# Mutations in a minibinder against tetratricopeptide repeat protein 36

The target was tetratricopeptide repeat protein 36 from Sauria.

Target sequence: MATANDRAVLQTIFNPSTPFGDIPGLDEEEEDVQDEVEPFPLELLDQVRELELQGVSAAESGDISTALERFSEAIRLLPERASGYNNRAQALRLRGDVAGALQDLDAAIRLSRGCGRAACQSFVQRGLIHRLQARDEDARRDFERAARLGSAFARQQLVLLNPYSALCNQMLCEMLGRLRNPDGTGSD

Starting minibinder: SKPAELYELVAIVVQSPDKAEIRAALRRVEEVFGIRPSFFLDMLKVNLAKIIAEIPDPDSPEGKEARRMLRQVSRLEREAEREERREERRERS

All structures and binding effects described here were predicted by computation, and none was measured.

Round 1. Phe39→Trp was flagged as probably indistinguishable in binding from the starting design. In the binder's third helix, Phe39 had rested against target Leu158 and Asn162. The larger tryptophan kept Leu158 but exchanged Asn162 for Glu144 and Ala147. The extra aromatic surface apparently shifted the contact without improving it, and the starting design remained the current lead.

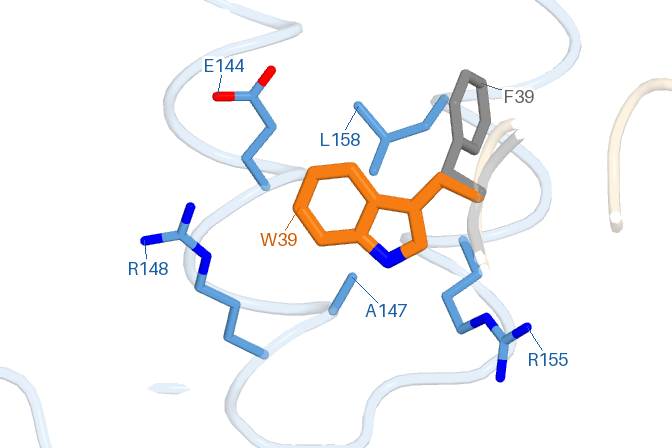
Phe39→Trp near target Glu144, Ala147 and Leu158, with the old binder laid onto the new pose, the old side chain gray, the new one orange and target residues blue. In every panel, a dashed line is a polar contact in that particular model; a bond that most other predictions lack is treated as absent in the text.

Round 2. Relative to the current lead, Ile35→Tyr made the predicted interaction neither stronger nor weaker. Ile35, in the loop before the binder's third helix, lay against target Tyr164. Tyrosine preserved that contact and also packed against and hydrogen-bonded to Asn162. Elsewhere, binder Asn47 gained a hydrogen bond to target Asn169, while binder Leu6 lost contact with target Cys168. The new bonds may have done little more than replace bonds to water. Isoleucine was retained.

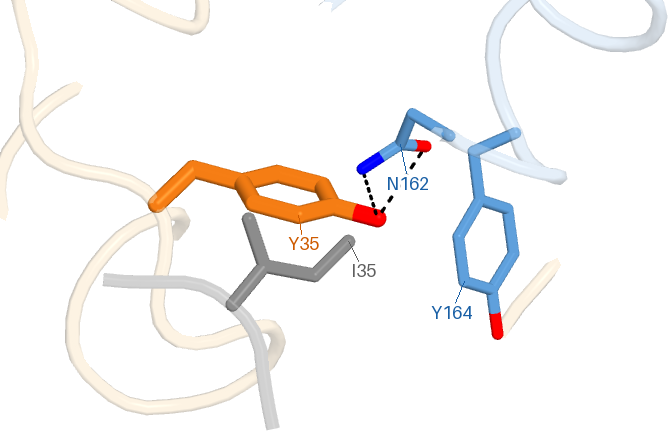
Ile35→Tyr beside target Asn162 and Tyr164.

Round 3. As a result of Phe39→Trp + Leu48→Met + Ile51→Thr, predicted affinity fell sharply. No reliable bound arrangement was obtained, so the new contacts could not be assessed. In the current lead, third-helix residues Leu48 and Ile51 both touched target Leu172, and Ile51 also met Cys173. Because Trp39 alone had been neutral, a plausible cause was that flexible methionine and small, polar threonine covered this nonpolar patch poorly, although their effects were not separated. The variant was discarded.

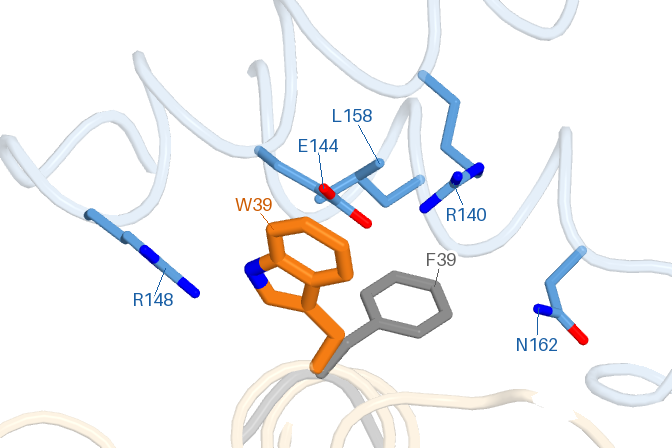
Phe39→Trp near target Glu144, Leu158 and Asn162, with the variant laid onto the earlier design's pose.

Round 4. Asp42→Leu was flagged as probably binding more tightly than the current lead. Asp42, in the third helix, had packed against target Arg155 and formed a salt bridge with it. Leucine gave up the bridge but stayed against Arg155 and reached Val159. Binder Asn47 again gained its bond to target Asn169, and binder Leu6 again lost target Cys168, but both shifts had brought no benefit in round 2. The likelier explanation was that leucine suited the nonpolar surface formed by valine and the hydrocarbon stem of arginine. This variant became the current lead.

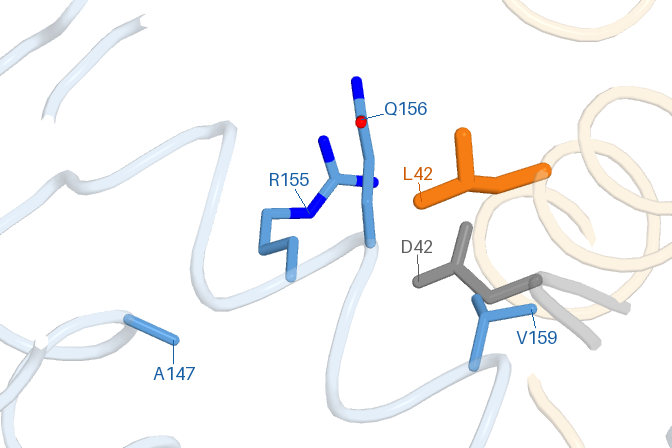
Asp42→Leu among target Arg155, Gln156 and Val159.

Round 5. Relative to the current lead, Pro61→Gly left the predicted interaction essentially unchanged. Position 61, in the binder's fourth helix, only grazed target Leu179 with either residue. Exchanging a rigid backbone for a flexible one seemed to matter little at this edge of the interface, and the mutation was not adopted.

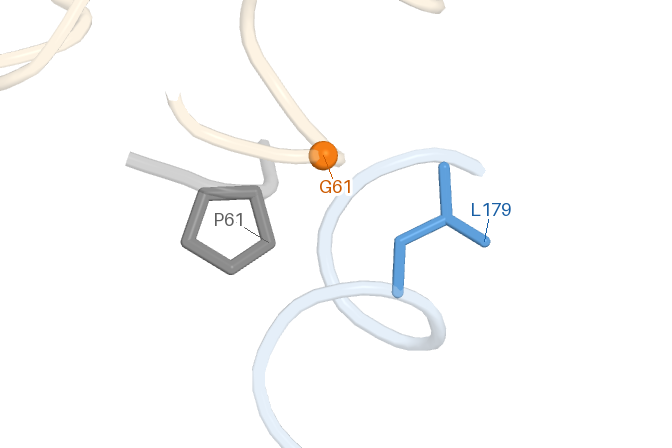
Pro61→Gly near target Leu179.

Round 6. With Val46→Leu, predicted affinity held. Val46, in the third helix, had contacted target Leu26, Val159 and Leu160, whereas leucine contacted Gln156 and Val159. The adjacent binder Asn47 lost a hydrogen bond to target Ser165. Leucine generally suits a helix better than valine does, but here it rearranged the packing with no evident net gain. The current lead stood.

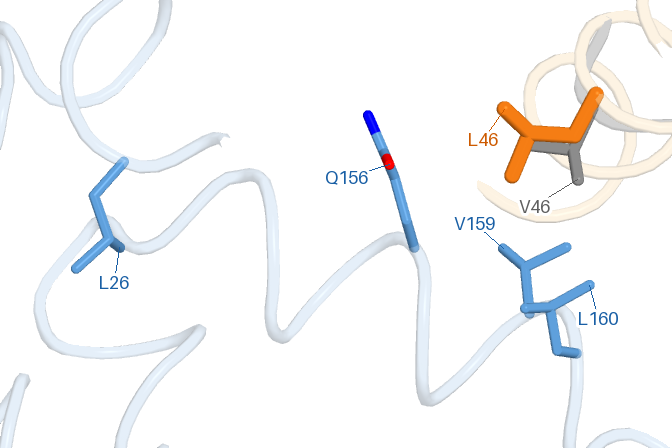
Val46→Leu among target Leu26, Gln156, Val159 and Leu160.

Round 7. Ala11→Met + Glu62→Lys + Leu70→Gln was flagged as probably binding on a par with the current lead. In the first helix, Met11 touched target Met175 as alanine had. In the fourth helix, Lys62 kept target Leu176 but lost the packing and salt bridge that glutamate had made with Arg180. Gln70 replaced a marginal contact with target Pro24 by a hydrogen bond to the Gly25 backbone. Either each change was minor or their effects cancelled, and none was carried forward.

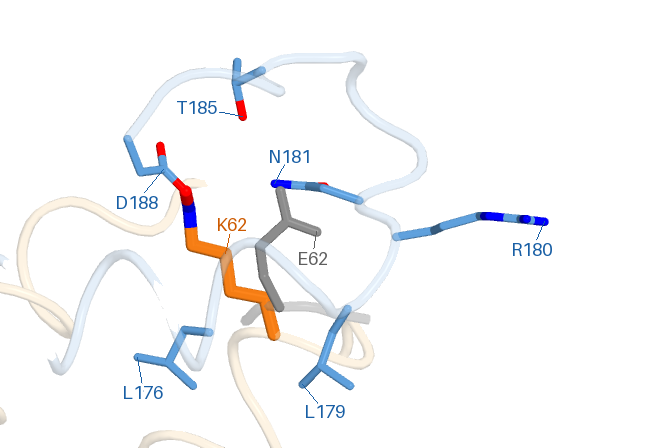
Glu62→Lys near target Leu176, Leu179 and Arg180.

Round 8. Relative to the current lead, Phe39→Asp made the predicted interaction stronger. Phenylalanine had lain against target Leu158, Val159 and Asn162. Aspartate kept only Val159 of these and formed a salt bridge with Arg155, which also gained a hydrogen bond from the backbone of binder Ser38. Binder Leu6 picked up target Tyr164 and Cys168, while binder Met43 lost Tyr164 and binder Val46 lost Val159.

Since a larger ring had not helped in round 1, this position appeared to benefit more from charge pairing than from bulk. Arg155 now had an acidic partner at binder position 39 and a nonpolar one at position 42. The variant became the current lead.

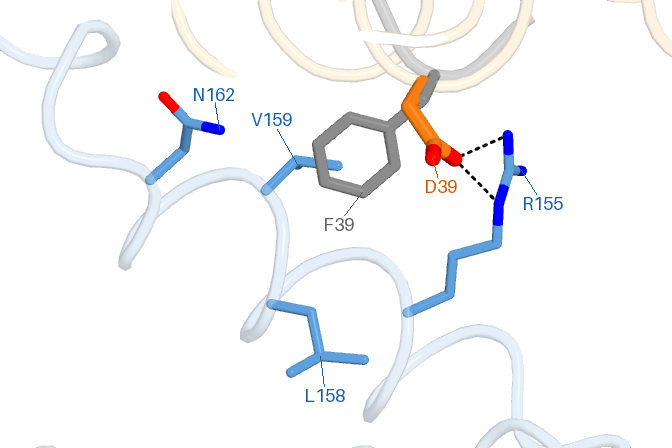
Phe39→Asp beside target Arg155, Leu158, Val159 and Asn162.

Round 9. As a result of Leu6→Phe + Leu42→Lys + Ile51→Ala, predicted affinity decreased. In the first helix, Phe6 kept leucine's partners, target Tyr164, Leu167, Cys168 and Met171. Lys42 still touched Val159, but it stopped packing against Arg155 and Gln156 and placed a positive charge near the arginine. Ala51 only brushed Cys173 and Leu176, where isoleucine had covered Asn169, Leu172 and Cys173. Binder Ala11 and Val14 lost target Met175 and Leu172, respectively, and the Ser38 backbone bond to Arg155 disappeared. Charge repulsion and reduced packing were both plausible causes, but neither was isolated. The mutations were dropped.

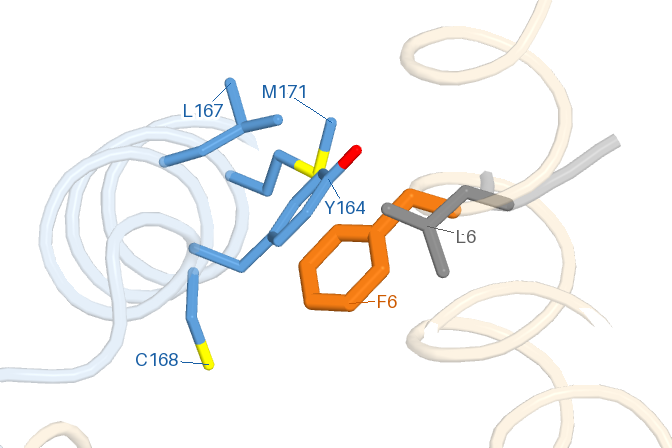
Leu6→Phe among target Tyr164, Leu167, Cys168 and Met171.

Round 10. Tyr7→Ile + Leu44→Phe + Met69→Phe was flagged as probably binding far more loosely than the current lead. Tyr7, in the first helix, had packed against target Met171 and Met175 and hydrogen-bonded to Arg178, whereas isoleucine met only Leu167 and Met171. In the third helix, Phe44 lost leucine's contact with Cys168 and scarcely reached Leu172. In the fourth, Phe69 stayed on Leu176.

The first helix also changed partners. Binder Leu6 lost Cys168 and Met171, Val10 moved from Leu172 to Met171, and Val14 and Gln15 gained Met175. This suggested that the helix had slipped along the target, though no single mutation could be held responsible. The current lead was kept.

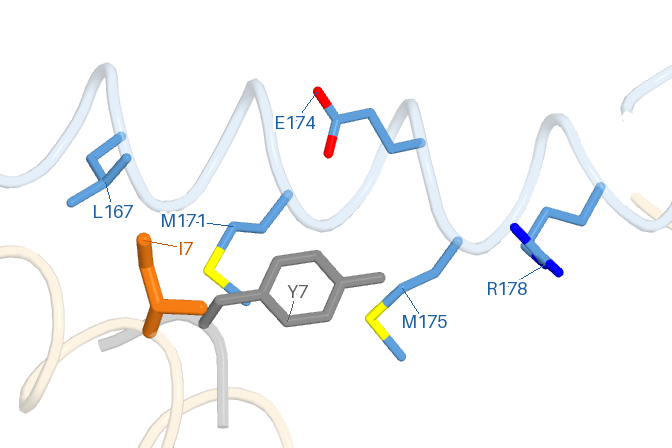
Tyr7→Ile near target Leu167, Met171, Met175 and Arg178.

Round 11. Relative to the current lead, Phe40→Gly made the predicted interaction weaker. Phe40, in the third helix, had rested on target Cys168, and glycine made no lasting contact. Binder Leu44 gained target Leu172, but in the first helix Leu6 lost Cys168, and Val10 and Val14 both lost Leu172. Removing the ring probably left a gap and deprived the neighboring helix of support, and glycine may also have destabilized its own helix. Phenylalanine was retained.

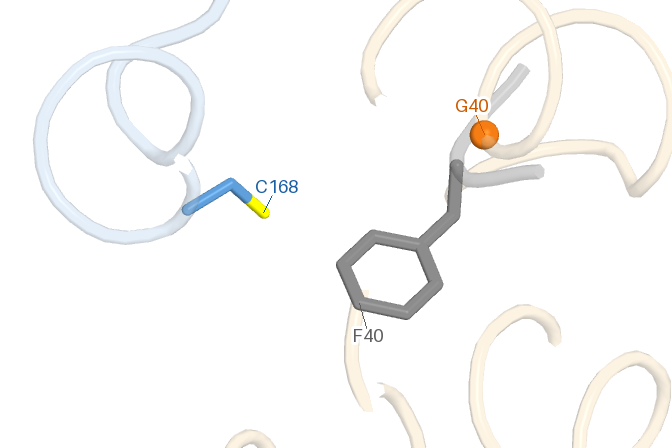
Phe40→Gly beside target Cys168.

Round 12. As a result of Ala11→Pro, predicted affinity declined. Proline still touched target Met175, but binder Tyr7 lost both that residue and its hydrogen bond to Arg178. Binder Val10 moved from target Leu172 to Met171, while binder Lys2 and Gln15 gained Tyr164 and Met175, respectively. Proline cannot donate the backbone hydrogen bond that a helix needs, so distortion of the first helix was the likely cause. The mutation was discarded.

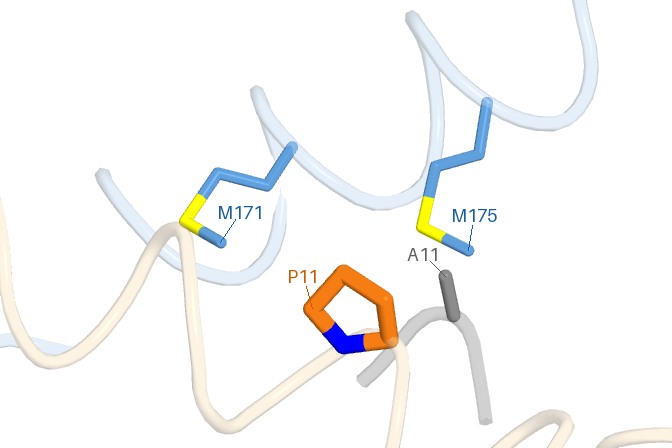
Ala11→Pro near target Met171 and Met175.

Round 13. Ala11→Tyr was flagged as probably binding about as tightly as the current lead. Tyrosine lay against target Met175 just as alanine had, and binder Val14 lost target Leu172. Together with the methionine of round 7 and the proline of round 12, this suggested that position 11 tolerated a range of sizes provided the helix stayed regular. Alanine was kept.

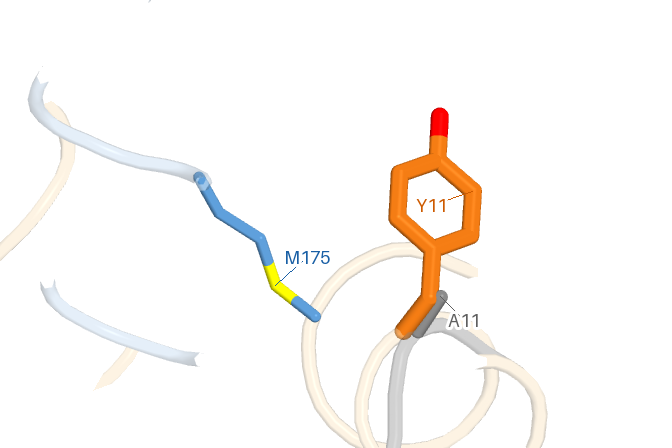
Ala11→Tyr beside target Met175.

Round 14. Relative to the current lead, Tyr7→Phe neither strengthened nor weakened the predicted interaction. Without the hydroxyl, the hydrogen bond to target Arg178 was lost, but the ring stayed on Met171 and Met175 and also met Glu174. Aromatic packing against the methionines therefore seemed more important than the polar bond. The current lead was unchanged.

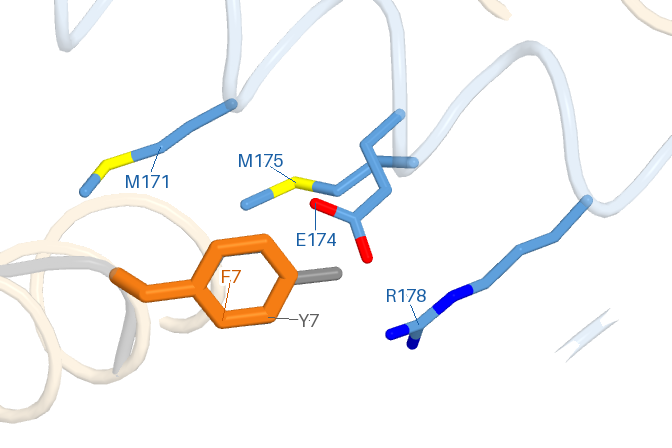
Tyr7→Phe near target Met171, Glu174, Met175 and Arg178, with the old binder laid onto the new pose.

Round 15. As a result of Val46→Leu + Asn47→His + Pro61→Gly, predicted affinity increased. Leu46 contacted target Gln156 and Leu160, as valine had in the current lead, and Gly61 remained marginal at Leu179. In the third helix, His47 kept asparagine's hydrogen bonds to the backbone and side chain of target Ser165 and still packed against Asn169, though it no longer hydrogen-bonded to that residue. Binder Leu44 lost target Cys168.

These contacts did not explain the gain. The mutations at 46 and 61 had each been neutral in an earlier lead, which pointed toward histidine, but it was never tested alone and the three may have acted together. All were carried into the new lead.

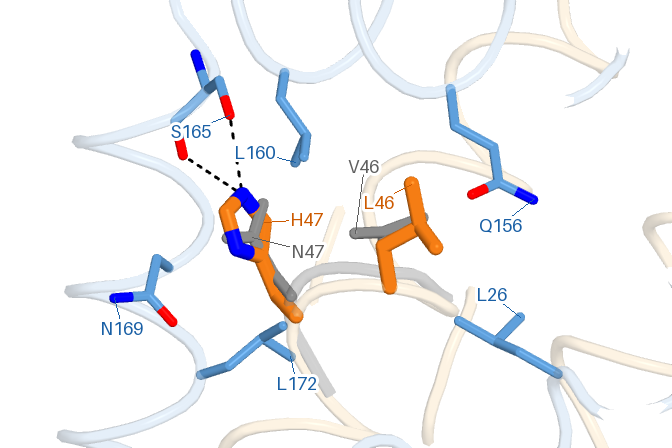
Asn47→His and Val46→Leu near target Gln156, Leu160, Ser165 and Asn169.

Round 16. Arg23→Lys + Leu46→Val + His47→Ser was flagged as probably binding much more weakly than the current lead. Position 23, in the binder's second helix, had no persistent target contact with either residue. Val46 lost leucine's contacts with target Gln156 and Leu160. Ser47 packed against and hydrogen-bonded to Asn169 but lost the bonds to Ser165. Binder Leu44 regained target Cys168, and binder Ser38 lost a hydrogen bond to target Arg155. Valine had served at position 46 in earlier leads, so a failure of the short serine to reach Ser165 was a reasonable but unisolated explanation. The variant was not adopted.

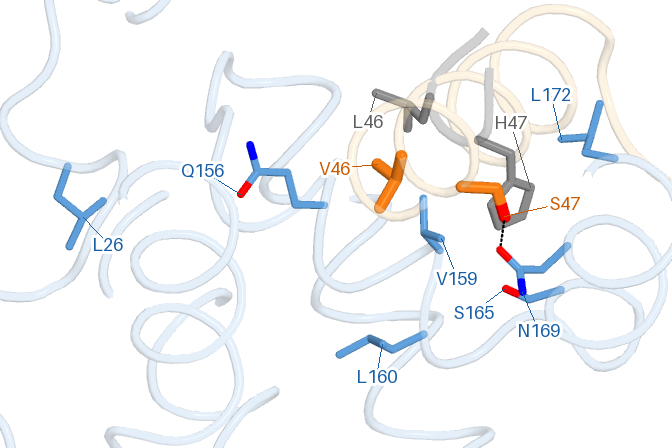
His47→Ser and Leu46→Val near target Gln156, Leu160, Ser165 and Asn169.

The best design overall was that of round 15, carrying Phe39→Asp + Asp42→Leu + Val46→Leu + Asn47→His + Pro61→Gly. It was predicted to bind far better than the starting design, and its interface was modelled with confidence.

Final minibinder: SKPAELYELVAIVVQSPDKAEIRAALRRVEEVFGIRPSDFLLMLKLHLAKIIAEIPDPDSGEGKEARRMLRQVSRLEREAEREERREERRERS

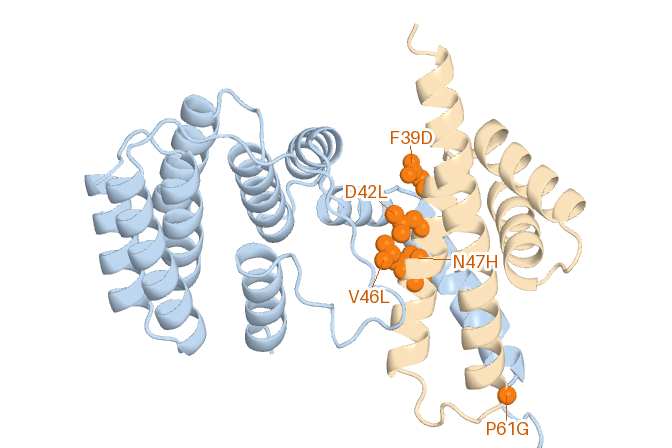
The whole final complex, with the target pale blue, the binder pale orange and side chains that differ from the start shown as orange spheres.

Overall, the predictions favored broad nonpolar coverage of the target helix running from Tyr164 to Leu179. Binder Leu6, Val10 and an aromatic residue at position 7 supplied this from the first helix, with Phe33 and Ile35 on target Tyr164. Phe40 appeared to support that arrangement, Leu48 and Ile51 covered target Leu172, and fourth-helix residues including Met69 covered target Leu176.

Around target Arg155 and Val159, the predictions favored an acidic residue at binder position 39 and leucine at 42. In the final model, binder Ser38 and Glu81 also engaged the arginine, and Met43 packed between Val159 and Cys168. The preferred pairing at 46 and 47 was leucine against target Gln156 and Leu160, next to a histidine able to hydrogen-bond to Ser165.

The predictions argued against proline at binder position 11 and glycine at 40. Less certainly, because these changes came in combinations, they also disfavored a positive charge at 42, small residues at 47 or 51, and loss of the ring at 7. Extra bulk alone at 11, 35 or 39 brought no predicted benefit.